The surface that this 94-residue minibinder covered on [ribosomal protein bS18]-alanine N-acetyltransferase, from Gammaproteobacteria, was made up of helical segments near the target's N-terminus, parts of several strands and the neighbouring loops. It presented a mixture of acidic, aromatic and aliphatic side chains, with a few basic ones among them.

Target sequence: MDESDLDWVMGVETSAYDFPWSHQGFEKALDDGLSYVFCDANQQPLGYACFLSVLDEVHLLNLCIDPKFHRKGVGAKALKALTAHFQSADFAVMFLEVRQSNPAVRLYKKLGFVEDGVRPNYYPVKTLNNAEKTSQREDAILMSCRLD

Starting binder sequence: MTLMEYLRRLFGNRDQEITDLVGRIVNAALSELGLEFEDLAGVENRKRVYAVVFAKVMEEKRAGLSDDRLAKLRRFIREFALQVVYDFGGFIPP

The two are predicted to dock like this:
Amino acid sequence: MDESDLDWVMGVETSAYDFPWSHQGFEKALDDGLSYVFCDANQQPLGYACFLSVLDEVHLLNLCIDPKFHRKGVGAKALKALTAHFQSADFAVMFLEVRQSNPAVRLYKKLGFVEDGVRPNYYPVKTLNNAEKTSQREDAILMSCRLD
Amino acid sequence: MTLMEYLRRLFGNRDQEITDLVGRIVNAALSELGLEFEDLAGVENRKRVYAVVFAKVMEEKRAGLSDDRLAKLRRFIREFALQVVYDFGGFIPP
């Protein structure tokens, strides 16, 4: 991923999430150097991921597949490639946090992630009256996959 | 805000001994590099500090920190590092 990707990334991000990252947020992720765009054989962008490395560990901050490519195995294929990539770079474990309601939990388990715990009331939730700040929040499921 | 105030806010009452140990390790790393807590806003400064933090975590392991306490120490350091990126980077978890 580089700066030329950000217009497309922002378009997907705002269409995919109730609480999208800002453009500045992606600019900061580029500074960390662990951000990726997934393309098909024709260089069509399909999705993106942003990571943080800490110690010998890597943490998935954002994984998004363009909604028009959902349910086509793109997420599974991308995550398999990324786990192999970080394994080859001698990382010991990949962590992620995911909304309790997110169906991707099932995908992560199938790919070898295990549940490590729950962070209560971590994610904001949109409501019909837009009172999403502190009154309505959702638990985060903490997951990990060994790479060593 | 001081590092210790930040850590207490982040970890609350979860484990005061590990919170204090994280604080000692991170402060020692900052001091060794001639940096202040606020310098963690810089990506290169974070990379340098966390490399020293990792070495100090390995020293705690060699000094006989139990496997359970080491796992908790690593988890707290990970949570700290993530929260710093969120706070200085303006990220919202997806």

All structures and changes in binding described here were computed predictions, with no measurement behind them. Each variant was made from the best design at that point, called the reference, and was compared with it.

The first variant, F91I, ranked far better than the starting design. With phenylalanine at this position in its C-terminal loop, the binder could not be placed reliably on the target, whereas in the variant I91 rested against the target's W21. A compact, branched hydrophobic side chain may have fitted beside the indole ring more easily than a rigid phenyl group, although there were no earlier contacts to compare. The variant became the reference.

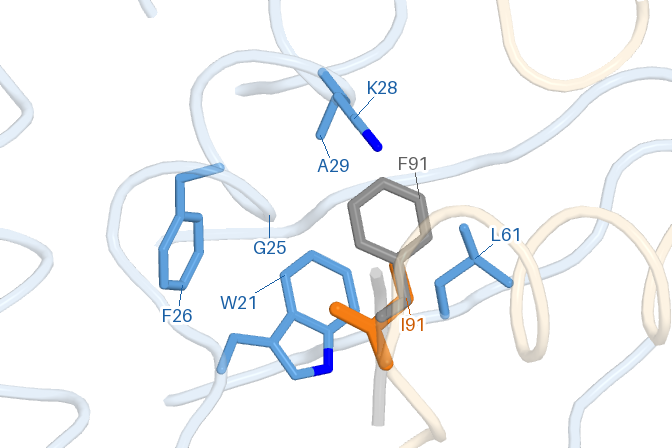
F91I is shown near target residues W21, G25 and A29, with the old side chain in gray, the new one in orange and the target's residues in blue. The close-ups each come from a single predicted structure, whose polar contacts are dashed; a bond that most other predictions lack is treated as absent in the text.

K47R, in the binder's fourth helix, was predicted to be harmful. The lysine had donated a hydrogen bond to the backbone of the target's D31 and lain against D32, while the arginine only grazed D31. Farther away, the binder's P93 lost its contact with the target's L61 and its backbone hydrogen bond to Y123. Since the positive charge was conserved, the shape and reach of the side chain probably mattered at this acidic loop. K47 was retained.

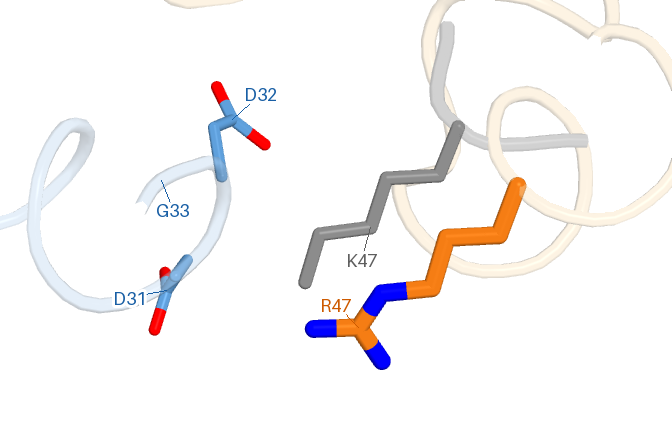
K47R is shown beside the target's D31, D32 and G33.

With V53R, also in the fourth helix, the design ranked far worse. The valine had made only slight contact with the target's L55, and the arginine found no lasting partner. Nearby contacts disappeared as well: binder Y50 with target V54, binder F54 with target D56, and binder I77 with target L55. This suggested that a long, charged side chain disturbed the way the helices sat on a largely hydrophobic patch. The mutation was dropped.

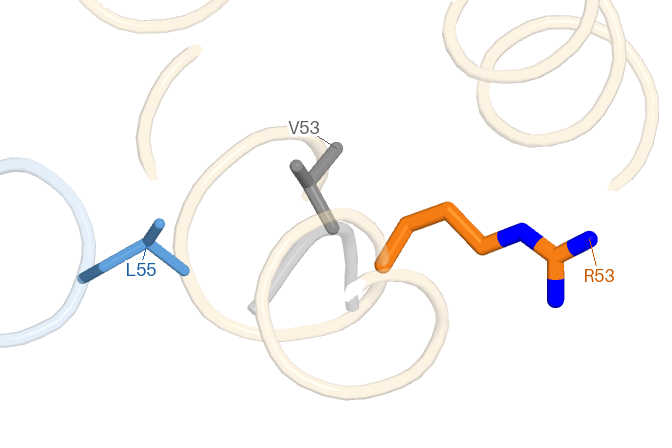
V53R is shown with the target's L55.

The pair F54Y and R78K was predicted to be strongly deleterious. In the reference, F54 in the fourth helix had leaned on the target's L55 and D56, while R78 in the fifth had formed a salt bridge with the target's E57 and lain against F95. The variant had no dependable bound arrangement. The added hydroxyl may have been hard to accommodate, or lysine may have been a poor substitute for the longer arginine, but the two effects could not be separated. Neither mutation was kept.

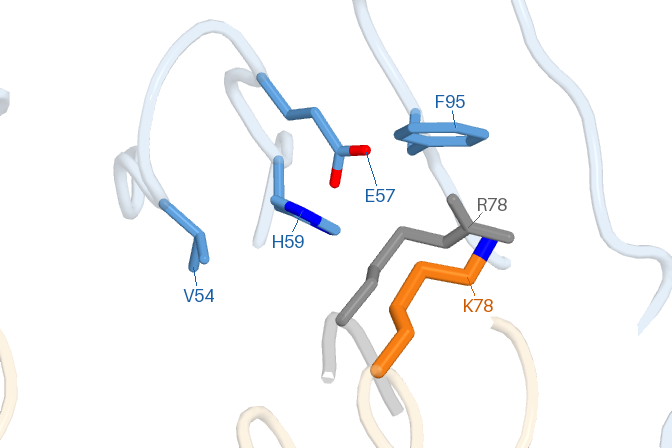
R78K is shown among the target's V54, E57, H59 and F95.

I92S, in the C-terminal loop, ranked better. The isoleucine had touched the target's Y122, Y123 and P124, and the serine gave up those contacts while preserving the backbone hydrogen bond to the target's W21. Its neighbours adjusted: binder I91 reached target G25, and binder P93 settled against target Y122 and Y123. P93 also lost its contact with the target's L61 and its hydrogen bond to Y123, and the binder's Y86 lost a hydrogen bond to the target's E97. A small side chain may have let the loop seat itself better, with the proline taking over the tyrosine contacts. I92S was carried forward.

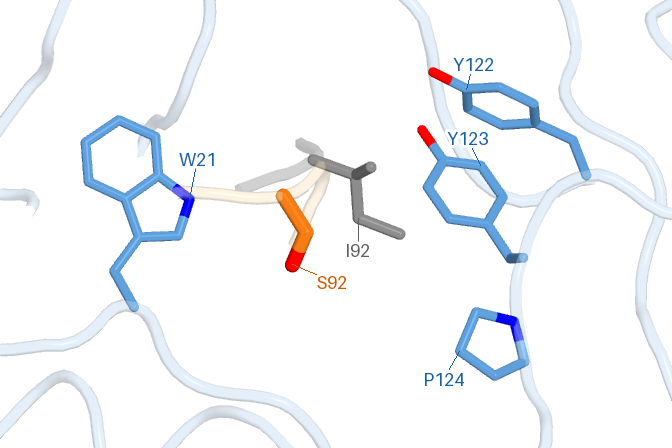
I92S is shown with the target's W21, Y122, Y123 and P124.

At the binder's last residue, P94Q was predicted to be beneficial. The proline had contacted the target's Y17 and N62. Glutamine kept both, extended to W21, and formed hydrogen bonds with E13 and the backbone of F19, although the binder's V85 lost touch with the target's L52. The gain plausibly came from a side chain that could lie along aromatic rings and still offer an amide to polar groups, which proline cannot do. This variant replaced the reference.

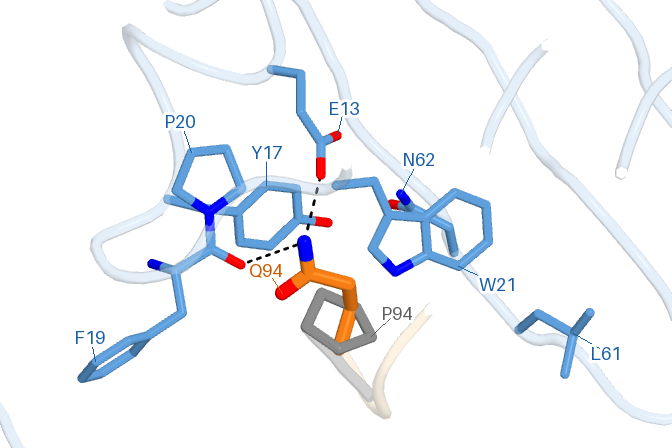
P94Q is shown amid the target's E13, Y17, F19, W21 and N62.

I91V ranked far worse. Valine touched the same target residues as isoleucine, W21 and G25, so the local contacts did not explain the size of the drop. Elsewhere, binder Y50 parted from target V54 and binder P93 from target Y122, while the binder's V85, P93 and Q94 gained interactions with the target's L52, E97 and L61, respectively. Valine is one carbon smaller and may have filled the site less well, allowing the loop to shift. I91 stayed.

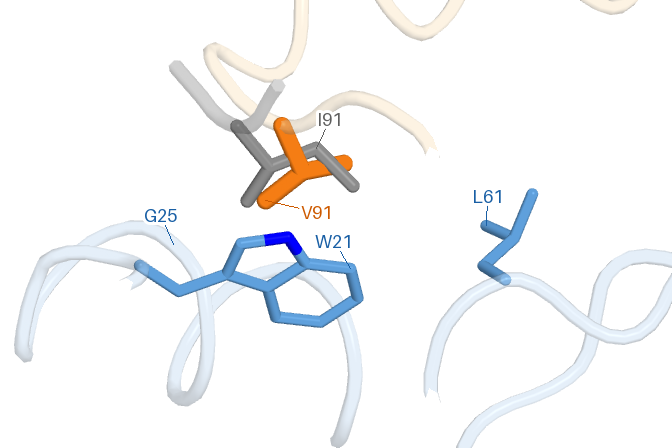
I91V is shown next to the target's W21, G25 and L61.

Together, V43K and Y50N in the fourth helix were predicted to be helpful. V43 had simply rested against the target's D31 and D32, whereas K43 formed a salt bridge with D32 and hydrogen bonds to the backbone of E27 and L30. N50 preserved the tyrosine's contact with the target's V54 and added a hydrogen bond to the backbone of L55. The binder's R46 also gained hydrogen bonds to the backbone of target K28 and A29, and its K47 exchanged contact with D32 for a salt bridge with D31. A backbone hydrogen bond from binder F88 to target K28 was lost. Both new side chains appeared to suit the oxygen atoms on this surface, but neither could be credited alone. Both entered the reference.

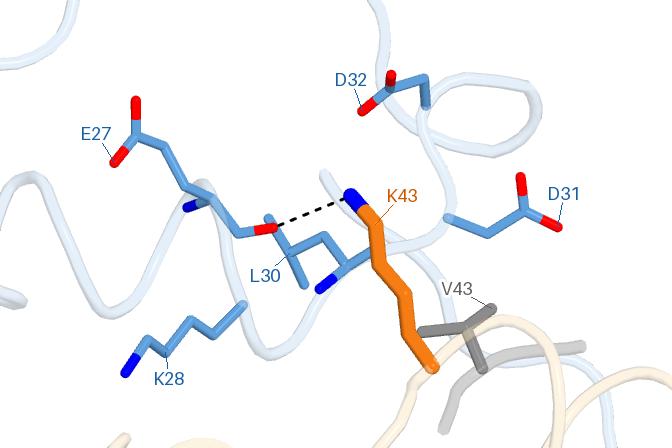
V43K is shown with the target's E27, L30, D31 and D32.

The charge reversal R78E was predicted to be very harmful. Arginine's salt bridge with the target's E57 and its contact with F95 were lost. The glutamate formed a hydrogen bond with the target's H59, but it also placed a negative charge close to E57, and repulsion probably added to the cost. In the fourth helix, the binder's K43 and R46 lost hydrogen bonds to the target's backbone, and new contacts elsewhere evidently did not compensate. The reference was unchanged.

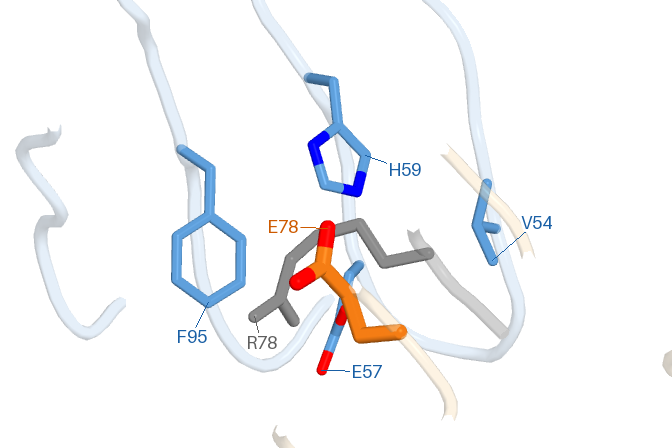
R78E is shown near the target's E57, H59 and F95.

A variant combining N50Y and Q94K ranked far worse. Restoring tyrosine at position 50 removed the contact with the target's V54 and the hydrogen bond to the L55 backbone, leaving only a glancing touch on L55. K94 kept much of what glutamine had done, replaced the hydrogen bond to the target's E13 with a salt bridge, and added a backbone hydrogen bond to Y123. The visible losses thus lay at position 50, but a penalty for putting a charge among the aromatic rings could not be excluded. N50 and Q94 both remained.

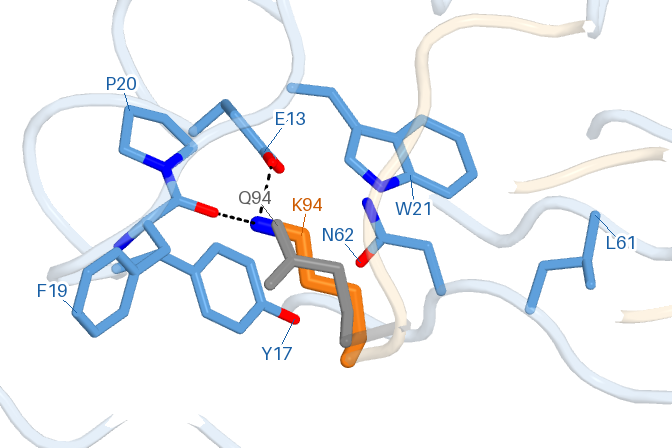
Q94K is shown with the target's E13, Y17, F19, W21 and N62.

E79W, in the fifth helix, was predicted to be neutral. The glutamate had hardly reached the target's R119, while the tryptophan lay against both R119 and Y122. The extra contact brought no clear advantage, perhaps because this position was at the margin of the interface. The reference kept E79.

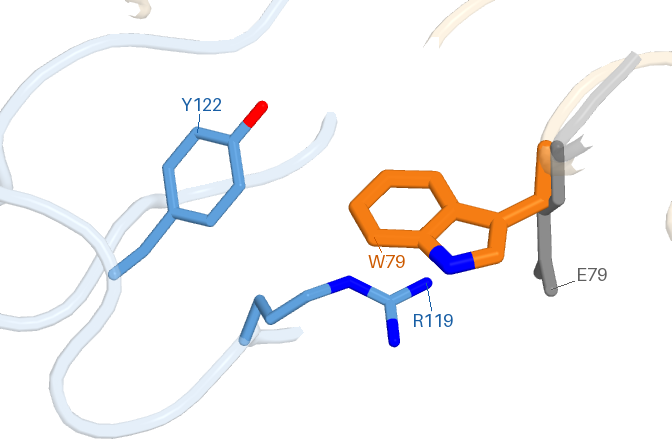
E79W is shown alongside the target's R119 and Y122.

When E79Y and I91Y were introduced together, the design ranked worse. Y79 remained peripheral, brushing the target's E97, R119 and L142. Y91 kept isoleucine's contacts with the target's W21, G25 and A29, added K28 and L61, and formed a hydrogen bond with D32. The binder's F88 and P93 gained contacts too, but its R46 lost the hydrogen bonds to the target's backbone and its K47 lost the salt bridge with D31. A bulky ring at position 91 may have displaced the fourth helix, in keeping with the earlier result for phenylalanine, though this variant did not isolate that effect. Both mutations were set aside.

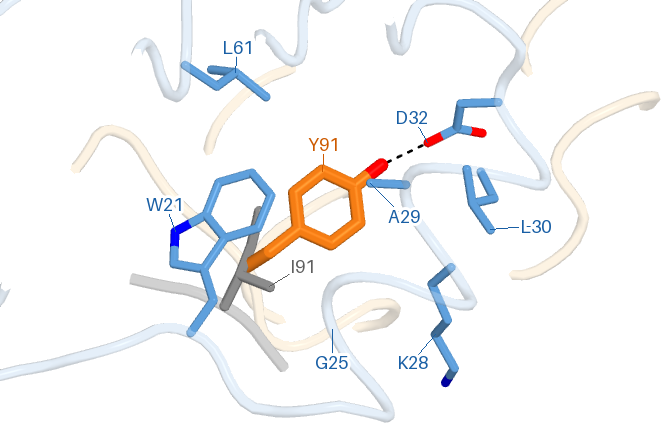
I91Y is shown among the target's W21, G25, K28, A29, D32 and L61.

R78N was predicted to be strongly deleterious. Asparagine formed a hydrogen bond with the target's E57, but it supplied neither the salt bridge nor the contact with F95. The binder's K43 and R46 again lost hydrogen bonds to the target's backbone, while gaining interactions with D32. Because an uncharged replacement also fared badly, repulsion alone could not account for the sensitivity of this position. Arginine's charge and length probably both contributed, and R78 was kept.

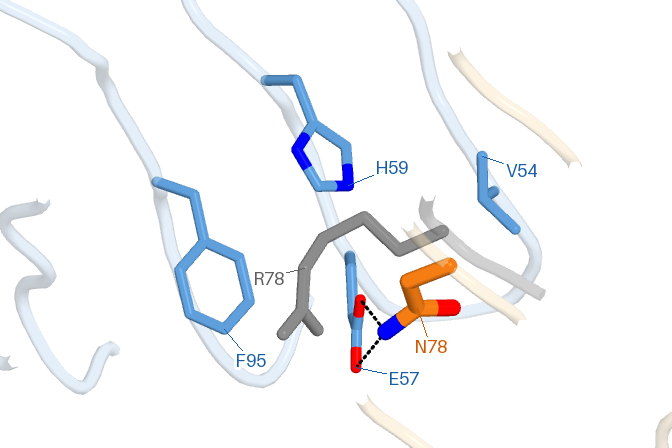
R78N is shown with the target's V54, E57, H59 and F95.

I77Q, one residue earlier in the fifth helix, ranked far worse. The isoleucine had sat against the target's L55, and the glutamine made no persistent contact with the target. Hydrogen bonds from the binder's K43 and R46 to the target's backbone were lost once more, although its Q83, G89 and I91 picked up new interactions. A polar amide was probably a poor partner for the leucine, and it may also have altered the fit between the binder's helices. The variant was not taken further.

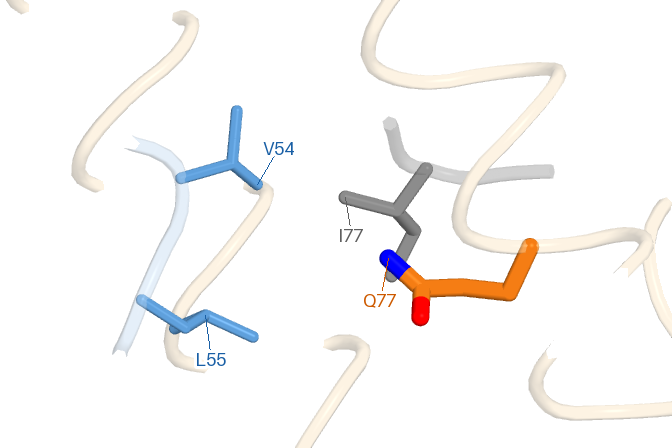
I77Q is shown beside the target's V54 and L55.

E79R ranked about the same as the reference. Where glutamate had only skimmed the target's R119, arginine lay against it and formed a salt bridge with E97. Attraction to E97 may have been offset by the nearby positive charge of R119. Taken with the tryptophan result, however, the simpler inference was that position 79 had little influence. The mutation was not adopted.

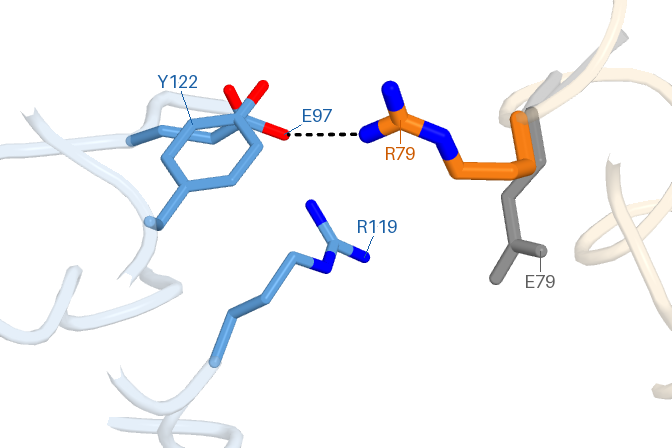
E79R is shown near the target's E97, R119 and Y122.

The best design overall was the reference established by V43K and Y50N, which also carried F91I, I92S and P94Q. It ranked far better than the starting design, and its interface was predicted with confidence.

Final binder sequence: MTLMEYLRRLFGNRDQEITDLVGRIVNAALSELGLEFEDLAGKENRKRVNAVVFAKVMEEKRAGLSDDRLAKLRRFIREFALQVVYDFGGISPQ

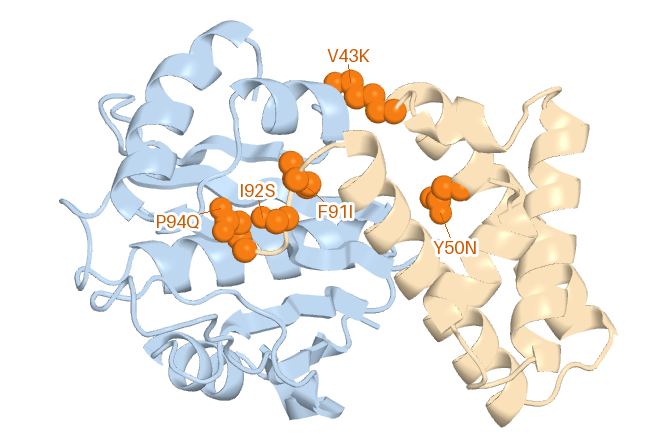
The whole final complex is shown with the target in pale blue, the binder in pale orange and the side chains that differ from the start as orange spheres.

Overall, the predictions favored positive side chains opposite the target's acidic patches. The binder's K43 and K47 paired with the target's D32 and D31, with binder R46 bonding to the adjacent backbone. The binder's R74 paired with the target's D56 and E57, and its R78 with E57. Between these patches, the favored design was mostly hydrophobic: binder F54, I77, A81, L82 and V85 covered target L52, V54 and L55, and binder N50 added a hydrogen bond to the backbone. Of these positions, only 47, 77 and 78 were varied alone, so the case for the others rested on paired mutations or modelled contacts.

In the binder's C-terminal loop, the predictions favored isoleucine at 91 against the target's W21, a small serine at 92 bonding through its backbone, and glutamine at 94 reaching the target's E13 and the nearby aromatic residues. Position 79 tolerated very different side chains. The predictions argued against arginine at 47 or 53, a polar residue at 77, an acidic or short neutral residue at 78, and a smaller or aromatic residue at 91. Even conservative substitutions could be costly, and added contacts did not by themselves make a design rank better.